Engineer: The target is a bacterial flavodoxin-like domain-containing protein.

Target sequence: MAKELVLYFSVYGTSKIVAEEIAKQTGADIREIEPVIPYDSNRDHYNALTRLAKKEHDEDQRPAIKNRIDITAYDRIYLGYSMWWYTFPMIIYTLFEQYDFSGKTIIPFNTHMCSKDGGTYKTIRELAPGQGCSKVCPSQCETRRTIPRRQ

Starting minibinder: SNEEFLKAMIKFIVKVIIAAAETDDKEEVKKLIKDEGKKAKKTTDDPEQKEAIDEMAESMMEQLEEEFNN

Predicted complex (target, then binder):
């Protein structure tokens, strides 16, 4: 009775596209992590998003999650995010502080600007001990040649 | 077309993610990466797109080796 959830955070839609395909191929339920304060999704404002991401990181912020996400019914959770300032977005810390992932298998998938996972897979193991991708968790290198253009 | 290429890339990525979630056999995942990379490269004649697929496959292989050894 393994139940699967794809849980993702995406500002520019890259992680959403991957999350939707995972759900399509596996039949998993899919949920977006929705921030209370939305991030600017206009790619022309990328520098402003980068500065905000740095501020959130440096101040160790916990951006609030707007929606209630019920993870209790799921045994395996695909967790999708993009790299923000050399780590995952700070809202992912909010997620791990607000929800109990004990006893669940977490399969992270991140998108990045060719900086690898930035140690975030190790961090996820520390935040949810005993569960997570134990052997193989490939990351995806975002380049302009591999990432869909949203215009 | 670029749309067909992007769809192939997403399917490639997702098949690898799912396989990595389902097996502890590193060699099985490596074989999948090679096979699916070949399929994705057949969707395009653009050498830059073929190179992007090879770069993605190499990155996946490198991450796989790191995770398996630690």
């Amino acid at each position: 009775m393994a139940k699967e959830l794809v849980l993702y955070f995406s500002v520019y839609g890259t992680s959403k596209i991957v999350a939707e395909e995972i759900a399509k191929q596996t039949g998993a339920d899919i949920r977006e992590i929705e921030p209370v304060i939305p991030y600017d999704s206009n790619r022309d404002h990328y520098n402003a998003l980068t500065r905000l991401a740095k501020k959130e990181h440096d101040e160790d912020q916990r951006p609030a999650i707007k929606n209630r996400i019920d993870i209790t019914a799921y045994d395996r959770i695909y967790l999708g995010y993009s790299m923000w300032w050399y780590t995952f977005p700070m809202i992912i810390y909010t997620l791990f502080e607000q929800y109990d992932f004990s006893g669940k298998t977490i399969i992270p998938f991140n998108t990045h600007m060719c900086s690898k996972d930035g140690g975030t897979y190790k961090t996820i193991r520390e935040l949810a001990p005993g569960q997570g991708c134990s052997k193989v968790c490939p990351s995806q290198c975002e380049t302009r040649r591999t990432i869909p253009r949203r215009q | 077309s670029n749309e067909e290429f992007l769809k192939a890339m997403i399917k490639f990525i997702v098949k690898v993610i799912i396989a990595a979630a389902e097996t502890d056999d590193k060699e099985e995942v490596k074989k999948l990466i090679k096979d699916e990379g070949k399929k994705a490269k057949k969707t395009t004649d653009d050498p830059e797109q073929k190179e992007a697929i090879d770069e993605m496959a190499e990155s996946m292989m490198e991450q796989l080796e790191e995770e398996f050894n630690n």

Analyst: Every structure and binding outcome here is a computed prediction, not a measurement.

Engineer: The first step makes Ile13→Glu and Ile17→Leu in the binder's first helix. What happens?

Analyst: Predicted affinity is about level, so the starting design remains the parent, the design each step edits. Glu13 adds a hydrogen bond to target Gln140. Leu17 keeps target Ile22 and Tyr78 but trades Phe109 for Ile107 and Cys137.

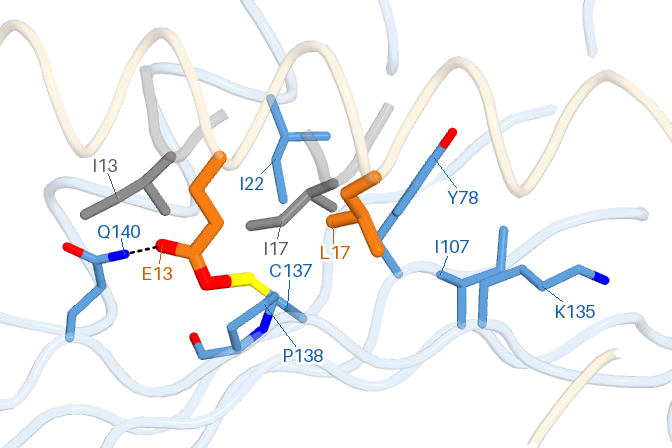
Ile13→Glu and Ile17→Leu, old side chains gray and new orange, with target residues including Tyr78 and Gln140 in blue. Here and below, any dashes link polar atoms that lie close in one sampled model; the text follows the consensus of the predictions, so the two can differ.

Engineer: What about Val14→Asn with Asp24→Gln?

Analyst: A large predicted loss. Val14 lies against Glu21, Ile22 and Gln25 on a target helix, and polar asparagine may suit that spot poorly. The variant cannot be placed reliably, so the loop edit at 24 may also matter.

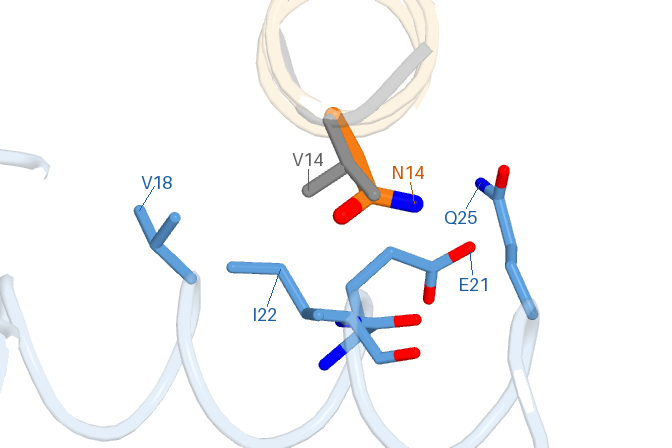
Val14→Asn overlaid on the parent's pose, beside target Glu21, Ile22 and Gln25.

Engineer: And Val14→Lys with Glu66→Pro?

Analyst: The modelled interaction gets much weaker, with no dependable binding arrangement. Lysine may be too long and charged for valine's site. Proline cannot keep Glu66's salt bridge to target Lys116 and may disrupt the binder's third helix.

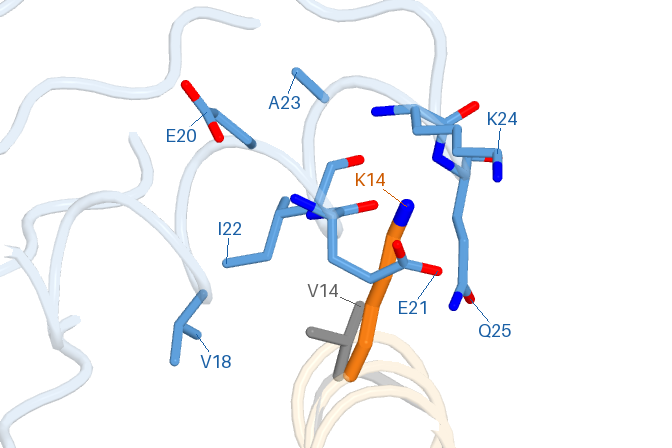
Val14→Lys overlaid on the parent's pose, near target Glu21, Ile22 and Gln25.

Engineer: How do Ile13→Leu and Ala52→Lys fare?

Analyst: They are predicted to be harmless, but aren't kept. Leu13 reaches target Val18 and Gln140, while Lys52 loses alanine's contact with target Arg145, so the effects may cancel.

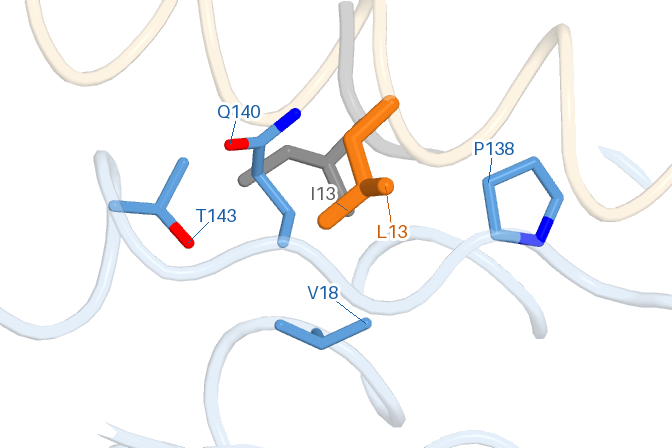
Ile13→Leu near target Val18 and Gln140.

Engineer: What comes of Val14→Arg with Glu48→Phe?

Analyst: Predicted affinity decreases sharply, and the binder's placement becomes uncertain. Glu48 has no stable target contact to lose, which points suspicion at bulky, charged arginine replacing the packed valine.

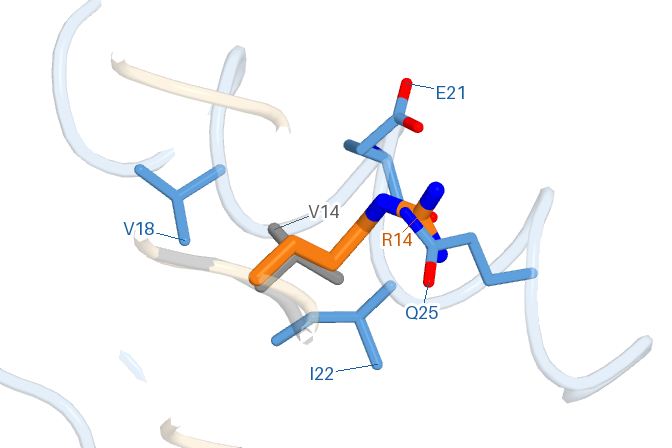
Val14→Arg overlaid on the parent's pose, beside target Val18, Glu21 and Ile22.

Engineer: And Phe5→Tyr with Ala21→Tyr?

Analyst: The pair is predicted to be harmful. Tyr5 hydrogen-bonds to the backbone of target Arg145, and Tyr21 to target Arg76. However, alanine's backbone bond to Arg76 disappears and binder Ile17 leaves target Ile22. The ring at 21 may be too large to preserve nearby packing.

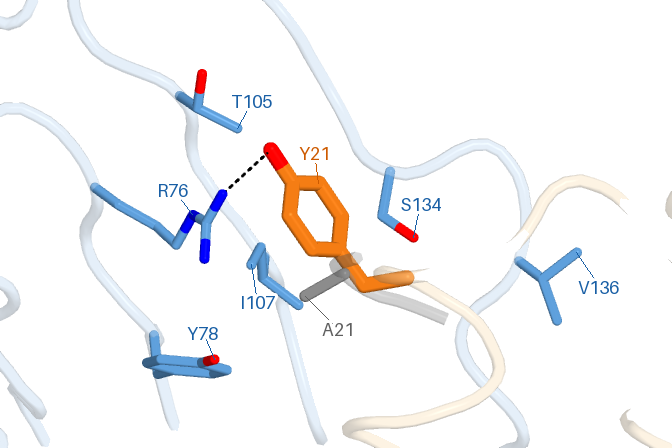
Ala21→Tyr among target Arg76, Thr105 and Ile107.

Engineer: What do Ile17→Val and Gln63→Leu do?

Analyst: The modelled interaction gets weaker. The shorter Val17 keeps target Tyr78 but loses Ile22 and Phe109, probably underfilling that hydrophobic patch. Leu63 adds target Pro138, but its binder neighbours Leu64 and Glu66 lose target Val136 and Lys116.

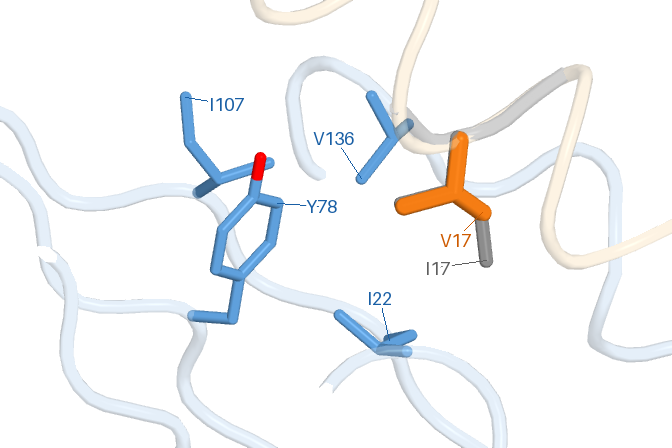
Ile17→Val near target Ile22 and Tyr78, with the parent overlaid on the new pose.

Engineer: How about Val14→Ile with Gln63→Lys?

Analyst: The predicted loss is large, and there is no trustworthy pose to explain it. Isoleucine adds bulk against the target helix, while lysine brings charge where Gln63 meets target Cys137. Either could contribute.

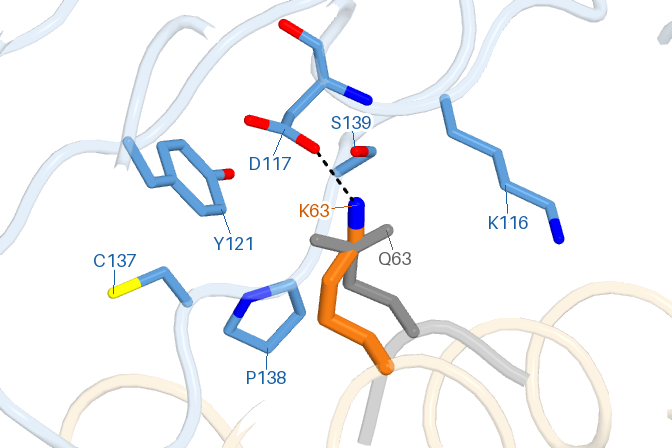
Gln63→Lys near target Lys116, Asp117 and Cys137.

Engineer: And Val14→Ile with Glu62→Met?

Analyst: Predicted affinity decreases. The binder shifts, with Ile14 now against target Ile22, Thr26 and Tyr78, while binder Ile17 loses Ile22 and Tyr78. One extra carbon may upset the fit, although Met62 also gives up a salt bridge to target Lys116.

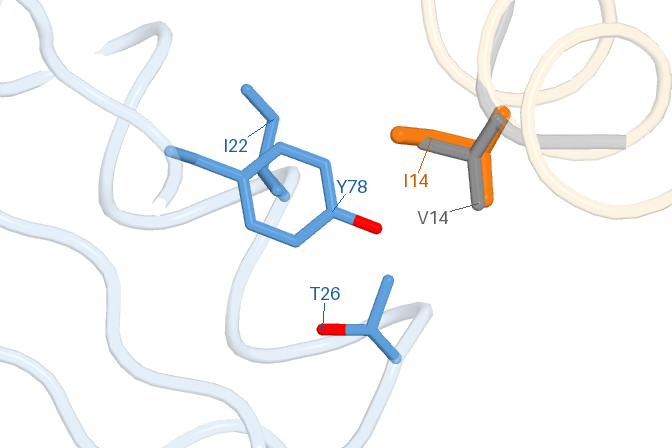
Val14→Ile beside target Ile22, Thr26 and Tyr78, with the parent overlaid on the new pose.

Engineer: What follows from Glu48→Lys and Leu64→Val?

Analyst: Little predicted change, so the starting design is still the parent. Position 48 stays off the interface. Val64 loses target Val136, and binder Glu62 loses its salt bridge, suggesting that neither contact is essential.

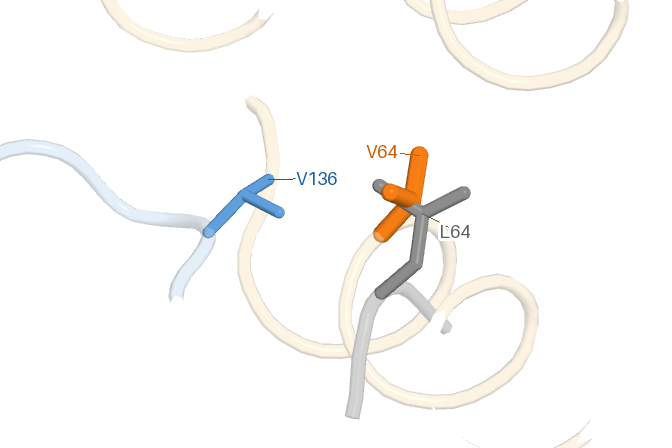
Leu64→Val beside target Val136.

Engineer: What about Ala21→Ser with Glu22→Gln?

Analyst: A predicted gain, and this becomes the parent. Ser21 keeps the backbone bond to target Arg76 and the contact with Ile107, adding another hydrogen bond to Arg76 and contact with Lys135. Gln22, like the glutamate, only grazes Arg76. A small hydroxyl-bearing side chain plausibly suits this site, but the edits aren't separated.

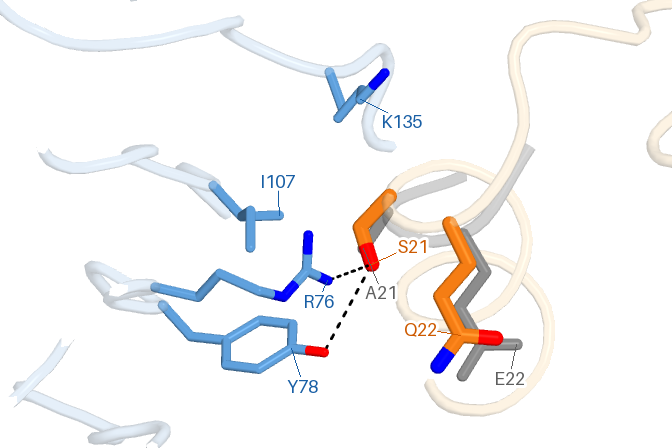
Ala21→Ser and Glu22→Gln near target Arg76, Ile107 and Lys135.

Engineer: And Ile13→Glu with Met56→Arg?

Analyst: The modelled interaction gets stronger, so both edits join the parent. Met56, in the third helix, only brushes target Thr146, whereas Arg56 hydrogen-bonds to the backbone of Ser139 in a target loop. Glu13 rests against target Gln140, as Ile13 does in the parent. The binder also shifts, giving its Lys11 a backbone hydrogen bond with target Gln25. Arginine's reach may help, but the credit belongs to the pair.

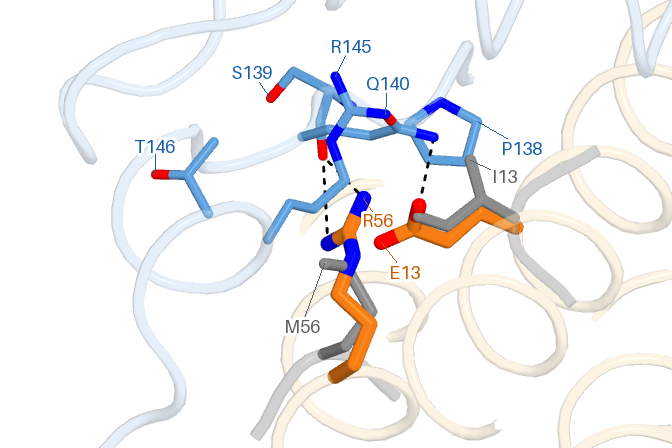
Ile13→Glu and Met56→Arg near target Ser139, Gln140 and Thr146.

Engineer: How do Ile18→Val and Val29→Lys fare?

Analyst: They are predicted to be harmful. In a shifted pose, Val18 retains target Thr26 and Tyr78 but loses Gln25. Lys29, in the second helix, gains a hydrogen bond to target Ser134 and touches Val136. Either the reduced packing or lysine's intrusion could be responsible.

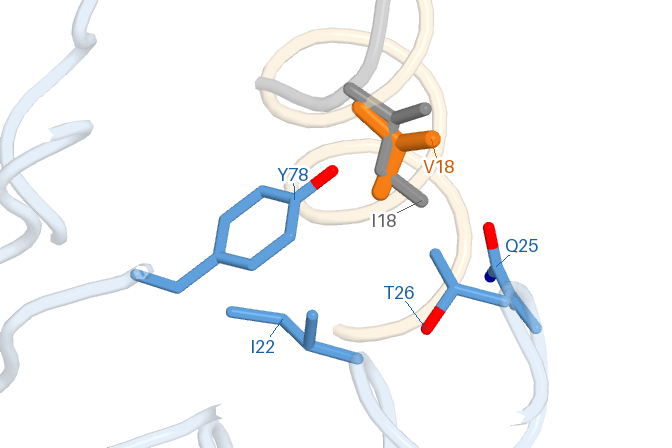
Ile18→Val beside target Gln25, Thr26 and Tyr78.

Engineer: What do Ile17→Leu and Gln63→Glu do?

Analyst: Predicted affinity holds steady, and the parent stays. As the binder shifts, Leu17 keeps target Tyr78 and exchanges Pro138 for Ile22, Ile107, Phe109 and Cys137. Glu63 adds a hydrogen bond to target Ser139. Why these contacts bring no gain is unclear.

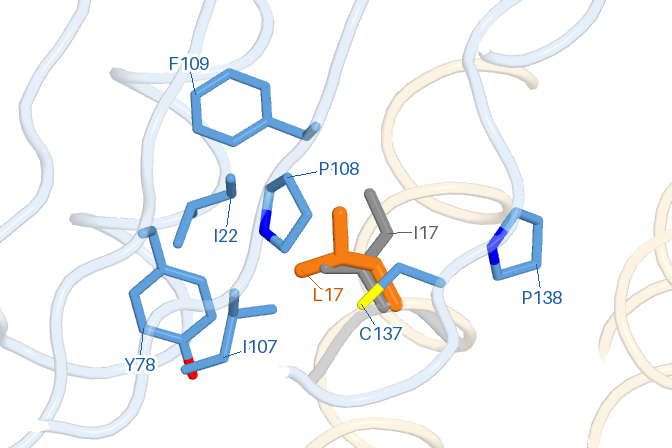
Ile17→Leu among target Ile22, Tyr78, Ile107 and Phe109.

Engineer: And Lys11→Arg with Ile17→Leu?

Analyst: The pair is predicted to be harmless and isn't carried forward. Arg11 keeps the backbone bond with target Gln25 and adds contact with Glu21. The pose moves, and Leu17 swaps target Tyr78 and Pro138 for Ile22, Phe109 and Cys137. This patch seems to accept either of these equally sized hydrophobic residues.

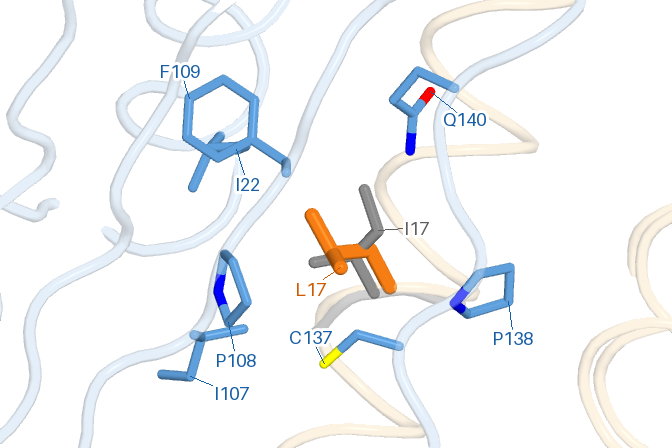
Ile17→Leu near target Ile22, Phe109 and Cys137.

Engineer: What about Glu3→Lys with Val29→Lys?

Analyst: A predicted loss. Position 3 has no lasting target contact either way. Lys29 meets target Val136, the binder shifts, and its Lys11 loses the bond with target Gln25. Both steps containing Lys29 shift and fare worse, which suggests that it disturbs the fit.

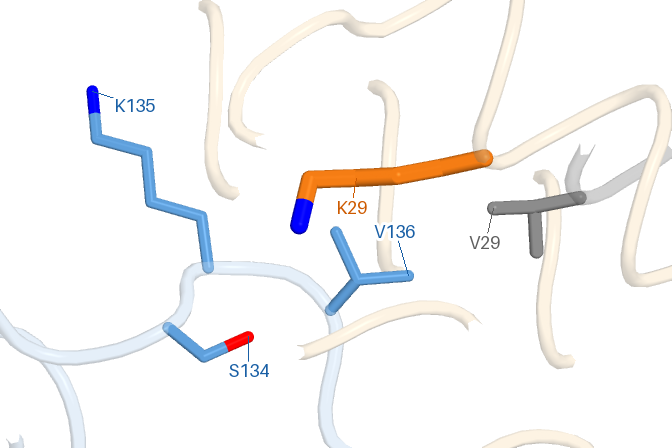
Val29→Lys near target Ser134, Lys135 and Val136.

Engineer: And Leu6→Met with Lys42→Arg?

Analyst: The modelled interaction is essentially unchanged, so the parent stands. Met6 settles against target Arg145, which leucine only skims, and position 42 stays clear of the target. Both sites appear peripheral.

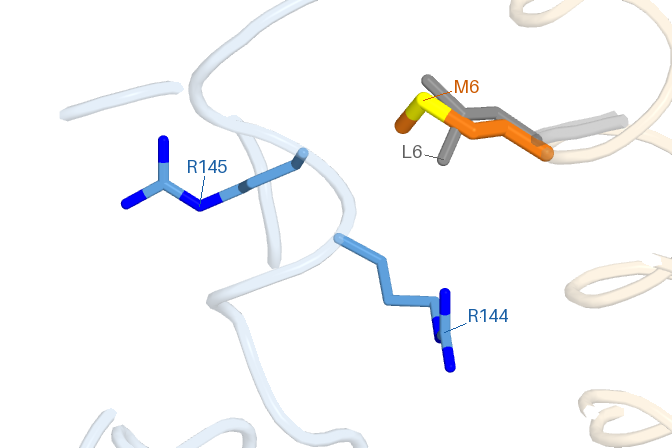
Leu6→Met beside target Arg144 and Arg145.

Engineer: Which design comes out best?

Analyst: The one carrying Ile13→Glu, Ala21→Ser, Glu22→Gln and Met56→Arg. Its predicted affinity exceeds the starting design's, and its interface is modelled with confidence.

Its sequence: SNEEFLKAMIKFEVKVIIAASQTDDKEEVKKLIKDEGKKAKKTTDDPEQKEAIDERAESMMEQLEEEFNN

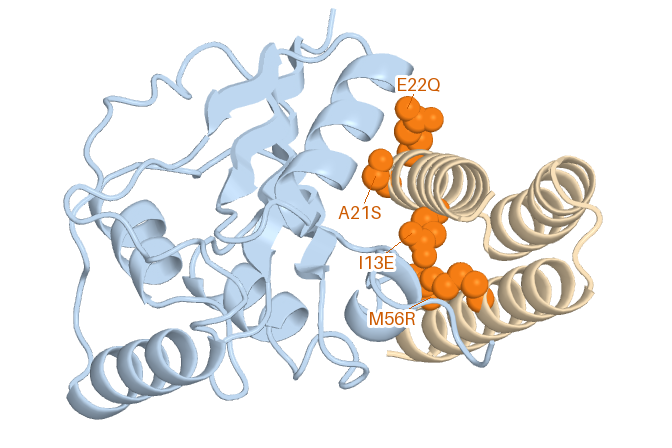
The final complex, target pale blue and binder pale orange, with side chains changed from the start as orange spheres.

Engineer: What does this target want from a binder?

Analyst: The predictions favor a closely fitted hydrophobic face on the first helix. Binder Val14 lies against target Glu21, Ile22 and Gln25, isoleucine or leucine at 17 covers the patch around target Tyr78, and Ile18 spans target Gln25, Thr26 and Tyr78.

Around that face, they favor small, polar Ser21 bonding to target Arg76, and long Arg56 reaching the backbone of target Ser139, introduced with Gln22 and Glu13 respectively. The third helix also sets Met60 against target Pro138, bonds Gln63 to Ser139, and offers glutamates to target Arg125 and Arg149.

They disfavor larger or polar replacements for Val14, shortening 17 or 18 to valine, a bulky ring at 21, and lysine at 29. Each of these cautions is inferred from paired edits, and the one about Val14 has the most support.